User: A glutamate on a helix of my target, a bacterial BolA family transcriptional regulator, forms a salt bridge with a designed nanobody. What surrounds it?

The target sequence is MGKTSDRMAVKLTEALSPVRLEIQDDSDKHKGHSGAREGGESHFSVTVVSHAFEGLSRVARQRLVNAALREELIEQIHALSMTTLTPAEAEKA

The starting nanobody is QLQLVESGGGLVQAGGSMRLSCAASRNFDSLFLGWHRQAPGKQRELVAKIIDLTTKYADSVKGRFTISRDNTKNTVYLQMNSLKVEDTAVYYCAALDASSLRIYWGQGTQVTVSS

Predicted complex (target, then binder):
């Protein structure tokens, strides 16, 4: 749990009021030596379950997530994989 | 696991005041403490939040609602003044735990504002 993932969690909570939020730092394959104290924090997978996605296409949901994380995507995140579900969809999965 | 329990909701006349409380089952470090609400047929929306020492409010409640916390009691409050019928909703306490990055929600407390 790094500083970037903390900021992502706050921004997603503010923007989307998720009922469930998961953030995984997928950068651990880049932590091959002890000198990298900042860690990678450049590759993330997020799962966002939110009522805010009701009635929205997958592309529209992705735009909401991208807008919420705009600063992090510009400054730090190299790759972001996202799963964006309504609560009803999450229950069927 | 962290549990959040809201209290203080009920029926109130427009123009009135009400204070909501949210008690946490244990002490914890938070990235976010806040109140959200969901009116019938609408999406859950942020009402007020605390991040670090900063508070922020939805435009619809600015000047009328105040969020505060008492860390010695693991409790967050929402003071609601000058209540309007459109403030009628289920109010939820939310906390984002810093160590786990998990969001915890209370079960909600109903606030009904009658004209």
């Amino acid at each position: 749990m790094g500083k970037t993932s903390d900021r992502m969690a706050v921004k997603l909570t503010e923007a989307l009021s998720p009922v469930r939020l998961e953030i995984q730092d997928d950068s651990d394959k880049h932590k091959g030596h002890s000198g990298a104290r900042e860690g990678g924090e450049s590759h993330f997978s997020v799962t966002v379950v939110s009522h805010a996605f009701e009635g929205l296409s997958r592309v529209a949901r992705q735009r909401l997530v991208n807008a919420a994380l705009r600063e992090e995507l510009i400054e730090q995140i190299h790759a972001l994989s996202m799963t964006t579900l309504t609560p009803a969809e999450a229950e069927k999965a | 696991q962290l549990q959040l329990v809201e209290s203080g909701g009920g029926l109130v006349q427009a123009g009135g005041s009400m204070r909501l409380s949210c008690a946490a089952s244990r002490n914890f470090d938070s990235l976010f403490l806040g109140w959200h609400r969901q009116a019938p047929g609408k999406q859950r929306e942020l009402v007020a939040k605390i991040i670090d020492l900063t508070t922020k409010y939805a435009d619809s409640v600015k000047g009328r609602f105040t969020i505060s916390r008492d860390n010695t009691k693991n409790t967050v409050y929402l003071q609601m003044n000058s209540l309007k019928v459109e403030d009628t909703a289920v109010y939820y306490c939310a906390a984002l735990d810093a160590s786990s990055l998990r969001i915890y929600w209370g079960q909600g407390t109903q606030v009904t504002v009658s004209s």

Advisor: That glutamate is Glu14, and its partner is the nanobody's Lys49 in CDR2, numbering each chain sequentially rather than by an antibody scheme. CDR1 and CDR3 lie against the same target helix, from Ser5 to Glu14, while the framework residues His36 and Trp105 meet the following target loop around Ser17. All structures and outcomes here come from computational prediction, with nothing measured in a laboratory. Each trial is compared with the parent, the best design up to that point.

User: The binder's Phe32, in CDR1, rests against the target's Thr13 and Glu14. What does phenylalanine 32 to tryptophan do?

Advisor: It is predicted to be neutral, so the parent stays. Tryptophan keeps both contacts, reaches the target's Val10 and forms a hydrogen bond with Glu14, but these additions bring no computed advantage.

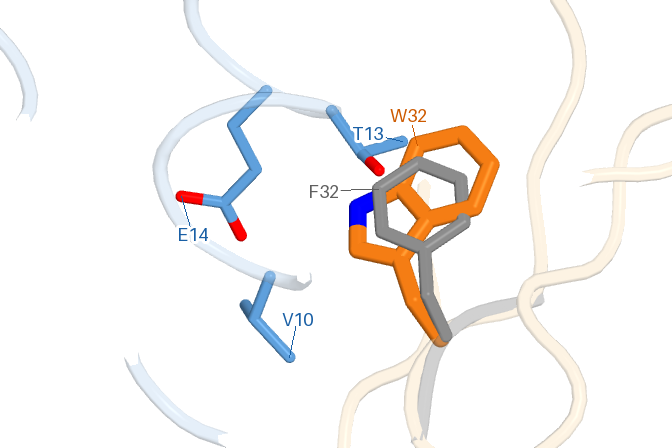
Phenylalanine 32 to tryptophan, with the old side chain in gray, the new one in orange, and target Val10, Thr13 and Glu14 in blue. These views use one predicted model apiece and draw its polar contacts as dashes; some don't hold up in repeat predictions, and the text doesn't count them.

User: In CDR3, Ser99 only grazes the target's Met1. How does serine 99 to leucine fare?

Advisor: The calculation disfavors it. The variant cannot be placed reliably on the target, so its contacts are unknown. A small polar residue may suit this loop position better than a hydrophobic one.

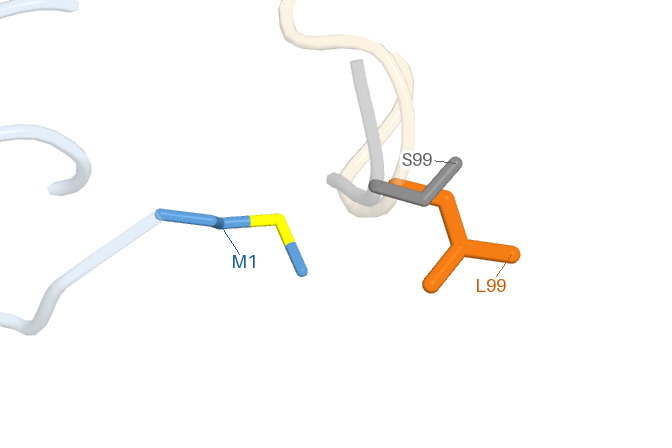
Serine 99 to leucine, beside target Met1.

User: Nearby, the binder's Leu101 lies against the target's Met1, Ser5 and Asp6. What about leucine 101 to glutamate?

Advisor: That is a large predicted loss, and no dependable arrangement of the complex emerges. A likely cause is repulsion between the new carboxylate and the target's Asp6.

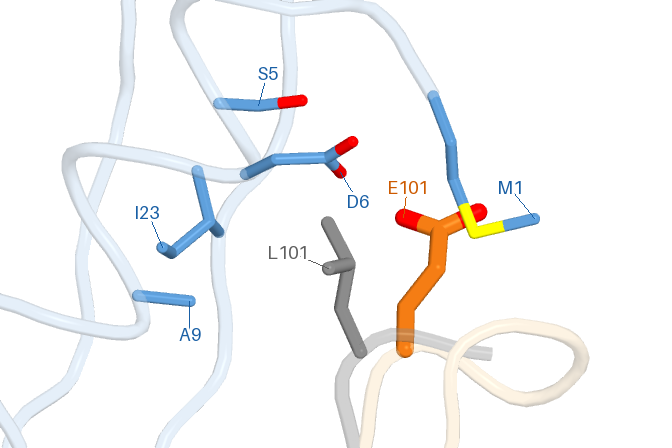
Leucine 101 to glutamate, laid onto the parent's pose, with target Met1, Ser5, Asp6, Ala9 and Ile23.

User: Leu31 in CDR1 also touches the target's Asp6. What happens with leucine 31 to histidine?

Advisor: The variant is predicted to bind worse. Its position on the target is uncertain, but a flat, polar ring may fit this spot less well than leucine's branched hydrocarbon.

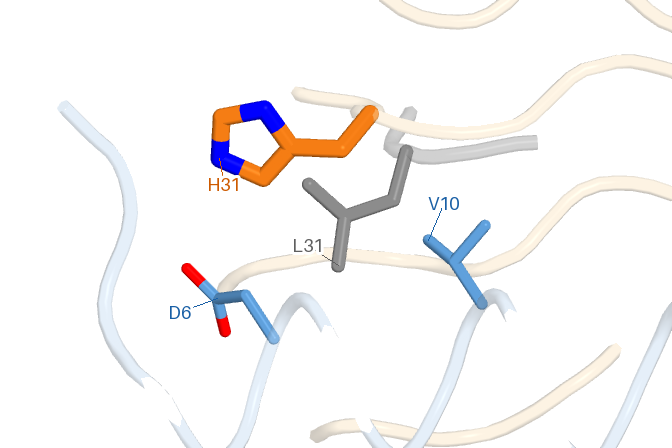
Leucine 31 to histidine, with target Asp6 and Val10.

User: Back at the residue facing the target's Thr13 and Glu14, how does phenylalanine 32 to methionine compare?

Advisor: This substitution is predicted to be harmless, though it is not carried forward. Methionine covers the target's Val10, Thr13 and Glu14, and the binder's Arg44 gains contact with target Ser17. Taken with tryptophan, this suggests that a sizeable hydrophobic side chain serves here, aromatic or otherwise.

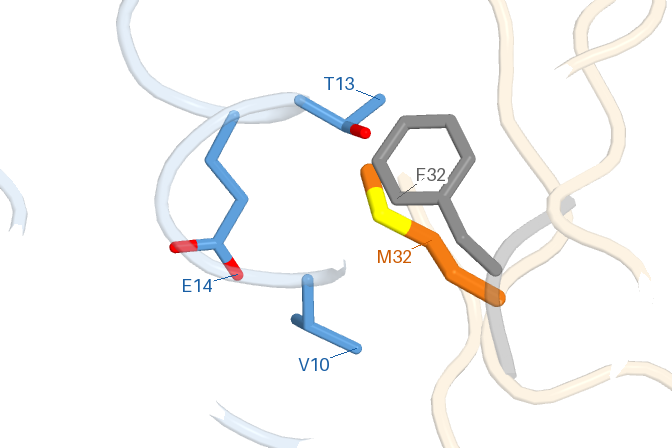
Phenylalanine 32 to methionine, with target Val10, Thr13 and Glu14.

User: Ser100 in CDR3 brushes the target's Met1. What is the effect of serine 100 to leucine?

Advisor: It is predicted to be deleterious, and there is no trustworthy pose to inspect. As at position 99, leucine may add hydrophobic bulk where the target offers little to bury it against.

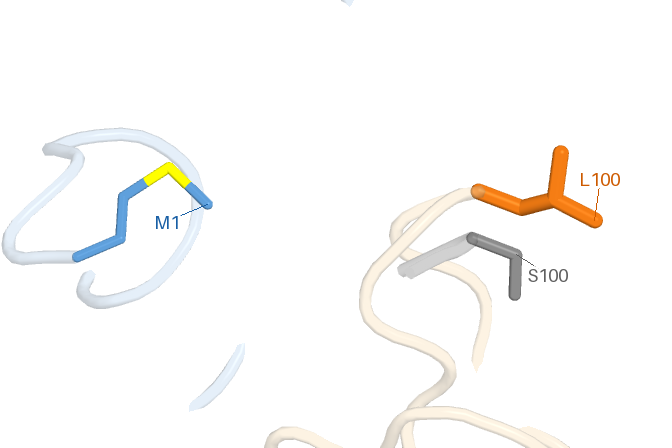
Serine 100 to leucine, beside target Met1.

User: What about leucine 101 to histidine, where the leucine meets the target's Met1, Ser5 and Asp6?

Advisor: The calculation favors it, and His101 becomes part of the parent. The ring sits against the target's Ser5 and Ala9 and makes a hydrogen bond to Asp6. Elsewhere, the binder's Arg44 reaches target Ser17, His36 loses its hydrogen bond to that serine, and Trp105 stops packing against target Pro18 and Val19. Histidine probably suits the site because it can both pack and donate a hydrogen bond to the aspartate, whereas leucine only packs and glutamate would repel it.

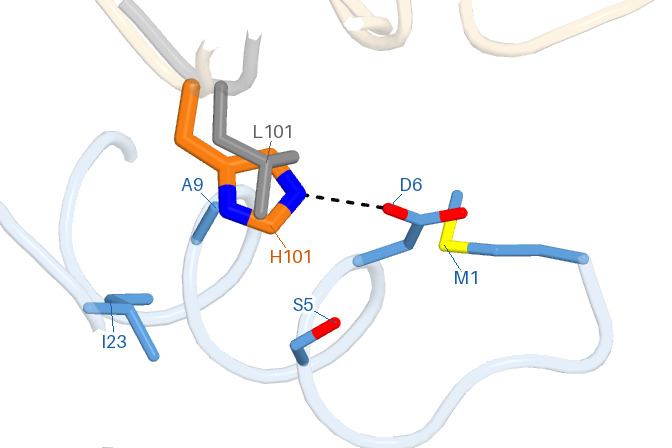
Leucine 101 to histidine, with target Met1, Ser5, Asp6, Ala9 and Ile23.

User: The binder's Lys49 lies along the target's Glu14 and forms the salt bridge. How does lysine 49 to phenylalanine turn out?

Advisor: It is predicted to bind far worse, with no well-defined complex. Phenylalanine cannot pair with a carboxylate, so the lost salt bridge is the likely cause, although the ring's bulk could contribute.

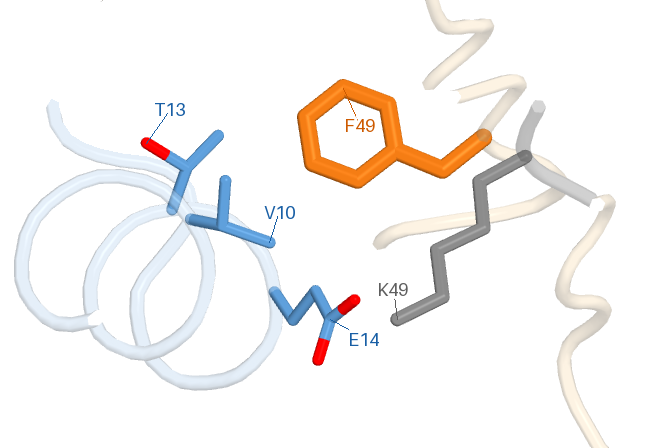
Lysine 49 to phenylalanine, with target Val10, Thr13 and Glu14.

User: In this parent, Ile103 of CDR3 contacts the target's Pro18. What comes of isoleucine 103 to tyrosine?

Advisor: The calculation strongly disfavors it and gives no reliable placement for the nanobody. The longer aromatic side chain may be too large for the place where the target's helix runs into its loop.

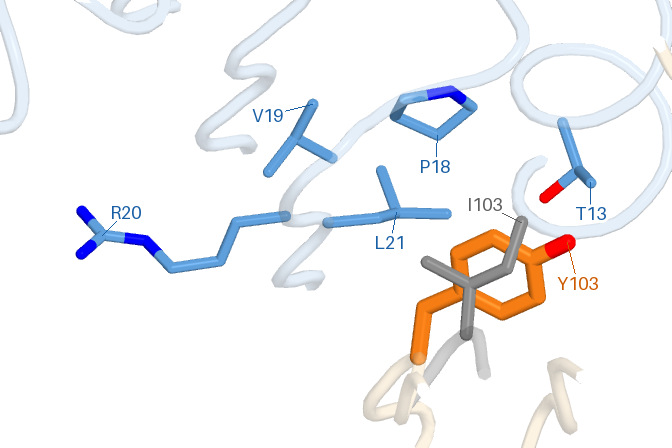
Isoleucine 103 to tyrosine, with target Thr13, Pro18, Val19, Arg20 and Leu21.

User: Ile51 in CDR2 leans on the target's Val10. And isoleucine 51 to valine?

Advisor: This is a predicted gain, so Val51 joins His101 in the parent. Valine touches the same Val10, and the contacts alone do not explain the difference. Being one carbon smaller, it may let the surfaces settle together while staying hydrophobic.

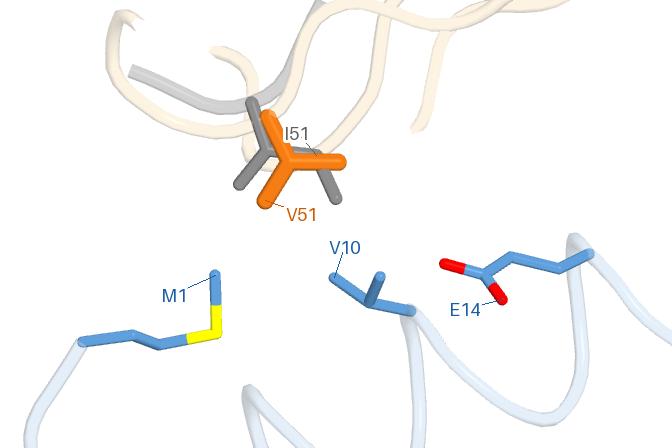
Isoleucine 51 to valine, with target Met1, Val10 and Glu14.

User: The binder's Leu31 still meets the target's Asp6. What does leucine 31 to methionine give?

Advisor: It is predicted to be harmful. Methionine has no consistent contact with the target, and the binder's Phe32 shifts from target Thr13 and Glu14 to Val10. The framework residues His36 and Leu46 pick up Thr13 and Glu14, respectively. Since histidine is also disfavored here, leucine's particular shape may help seat CDR1.

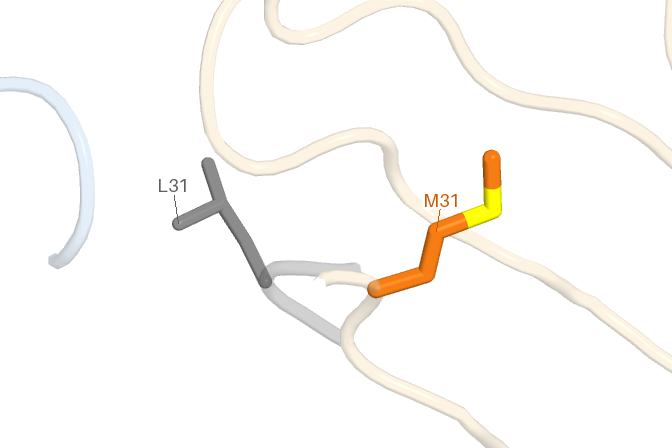
Leucine 31 to methionine, with the parent laid onto the new pose and no target residue near enough to draw.

User: Asp52 in CDR2 makes only glancing contact with the target's Met1. How about aspartate 52 to arginine?

Advisor: A large predicted loss follows. Arginine finds no stable partner on the target. The binder's Leu31 leaves target Asp6, and Phe32 trades target Thr13 and Glu14 for Val10. Reversing the charge and lengthening the side chain seem to disturb how the neighboring CDR1 sits.

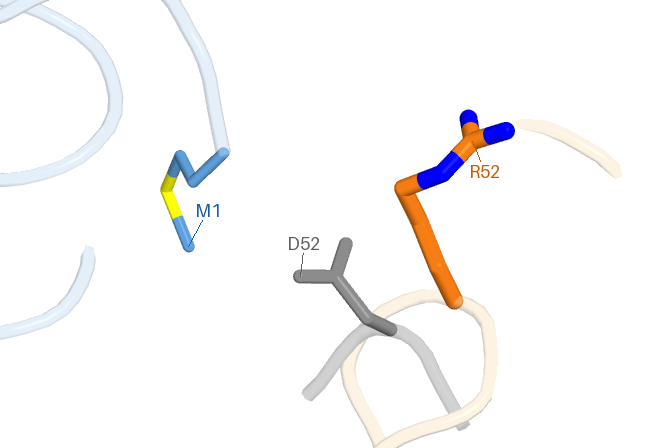
Aspartate 52 to arginine, beside target Met1.

User: Lys56, also in CDR2, has no persistent contact with the target. What happens in the trial of lysine 56 to aspartate?

Advisor: The variant is predicted to bind better, and Asp56 is carried forward with Val51 and His101. The aspartate has no regular target contact either. However, the binder's Phe32 adds target Val10, His36 forms a hydrogen bond to the backbone of target Thr13, and Leu46 meets target Glu14. The effect is presumably indirect, perhaps through loop conformation or overall charge.

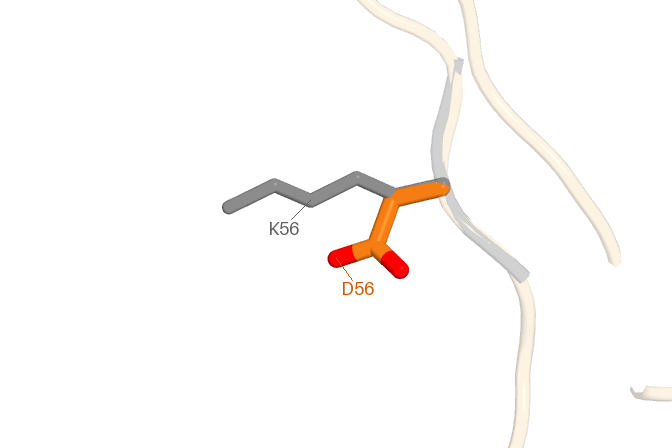
Lysine 56 to aspartate, with no target residue near enough to draw.

User: With the binder's Val51 resting on the target's Val10, what does valine 51 to phenylalanine do?

Advisor: It is disfavored by the calculation. The ring makes no lasting target contact. The binder's Leu31 loses target Asp6, and Phe32 loses target Thr13 and Glu14, while Ala98 and His101 in CDR3 gain target Asp6 and Ile23, respectively. The extra bulk probably shifts the nanobody on the helix.

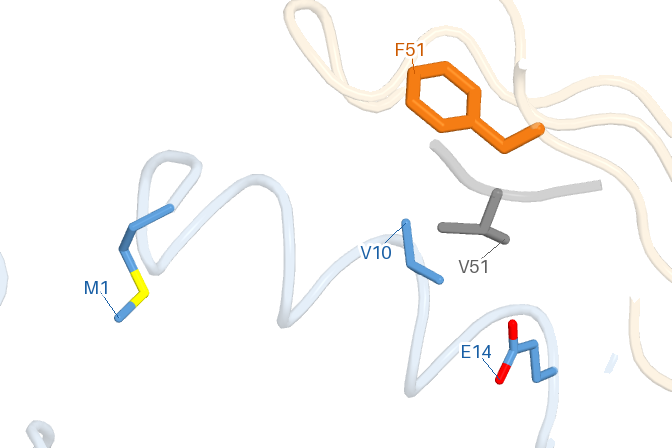
Valine 51 to phenylalanine, with target Met1, Val10 and Glu14.

User: The binder's Ser100 now has no consistent target contact. What about serine 100 to threonine?

Advisor: The prediction is neutral, and serine stays. Threonine does not engage the target either, and the binder's Phe32 loses target Val10 at no evident cost. Unlike leucine, threonine is small and polar, which may be why it is tolerated.

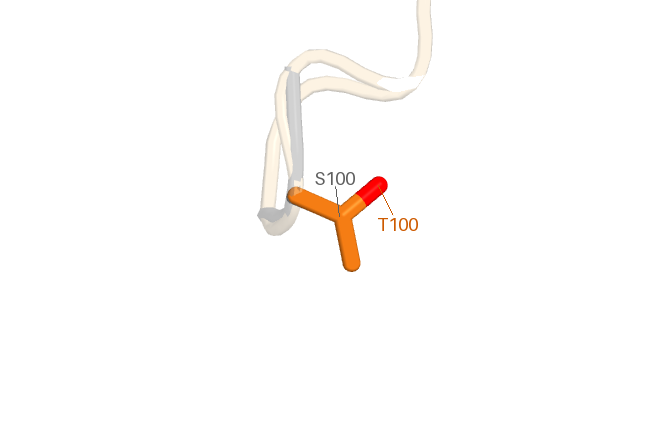
Serine 100 to threonine, with no target residue close enough to show.

User: And valine 51 to threonine, again at the contact with the target's Val10?

Advisor: That variant is predicted to bind worse, so valine remains. Threonine does not hold the contact, the binder's Phe32 also loses Val10, and Asp52 gives up the packing and hydrogen bond it makes with target Met1 in the parent. Threonine is close to valine in shape but swaps a methyl for a hydroxyl, which points to a need for a nonpolar group here.

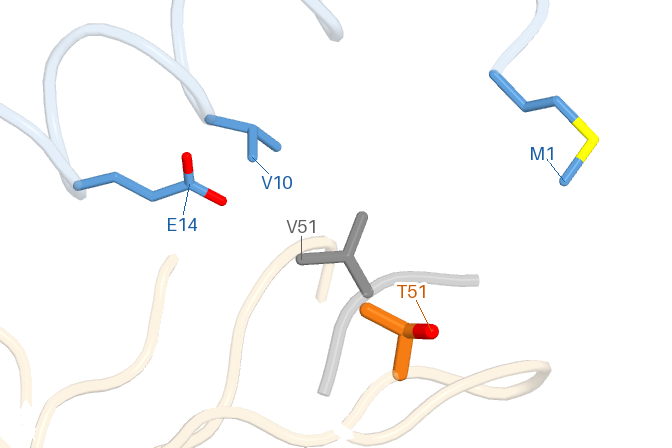
Valine 51 to threonine, with target Met1, Val10 and Glu14.

User: Which design ranks highest overall?

Advisor: The one combining isoleucine 51 to valine, lysine 56 to aspartate and leucine 101 to histidine. It is predicted to bind far better than the start, and its interface is modelled with confidence.

Its sequence is QLQLVESGGGLVQAGGSMRLSCAASRNFDSLFLGWHRQAPGKQRELVAKIVDLTTDYADSVKGRFTISRDNTKNTVYLQMNSLKVEDTAVYYCAALDASSHRIYWGQGTQVTVSS

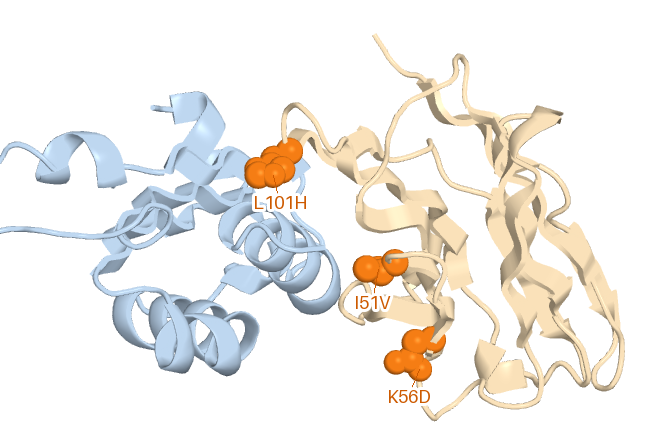
The whole final complex, with the target in pale blue, the binder in pale orange, and the binder's substituted Val51, Asp56 and His101 as orange spheres.

User: What does this target want from a binder?

Advisor: The predictions favor compact hydrophobic packing on the middle of the target's helix, with polar partners for the acidic residues on either side. For target Glu14, that means the positive charge of Lys49. For target Asp6, it means a hydrogen bond donor that can also pack, as His101 does, with Leu31 alongside. Between them, target Val10 is best met by a small nonpolar residue at binder position 51, together with Leu96 and a sizeable hydrophobic residue at 32, where phenylalanine, tryptophan and methionine all serve.

Toward the target's loop, the binder's Ile103 covers target Thr13 and Pro18. The framework residues His36, Arg44, Leu46 and Trp105 complete the modelled interface, although they, like Leu96, are untested by substitution. At the binder's margins, the predictions favor aspartate at 52 and 56 and small polar residues at 99 and 100.

The substitutions to avoid most, by these calculations, are an acid at 101, an aromatic in place of Lys49, tyrosine at 103 and arginine at 52. Also disfavored are a bulky or polar residue at 51, histidine or methionine at 31, and leucine at 99 or 100.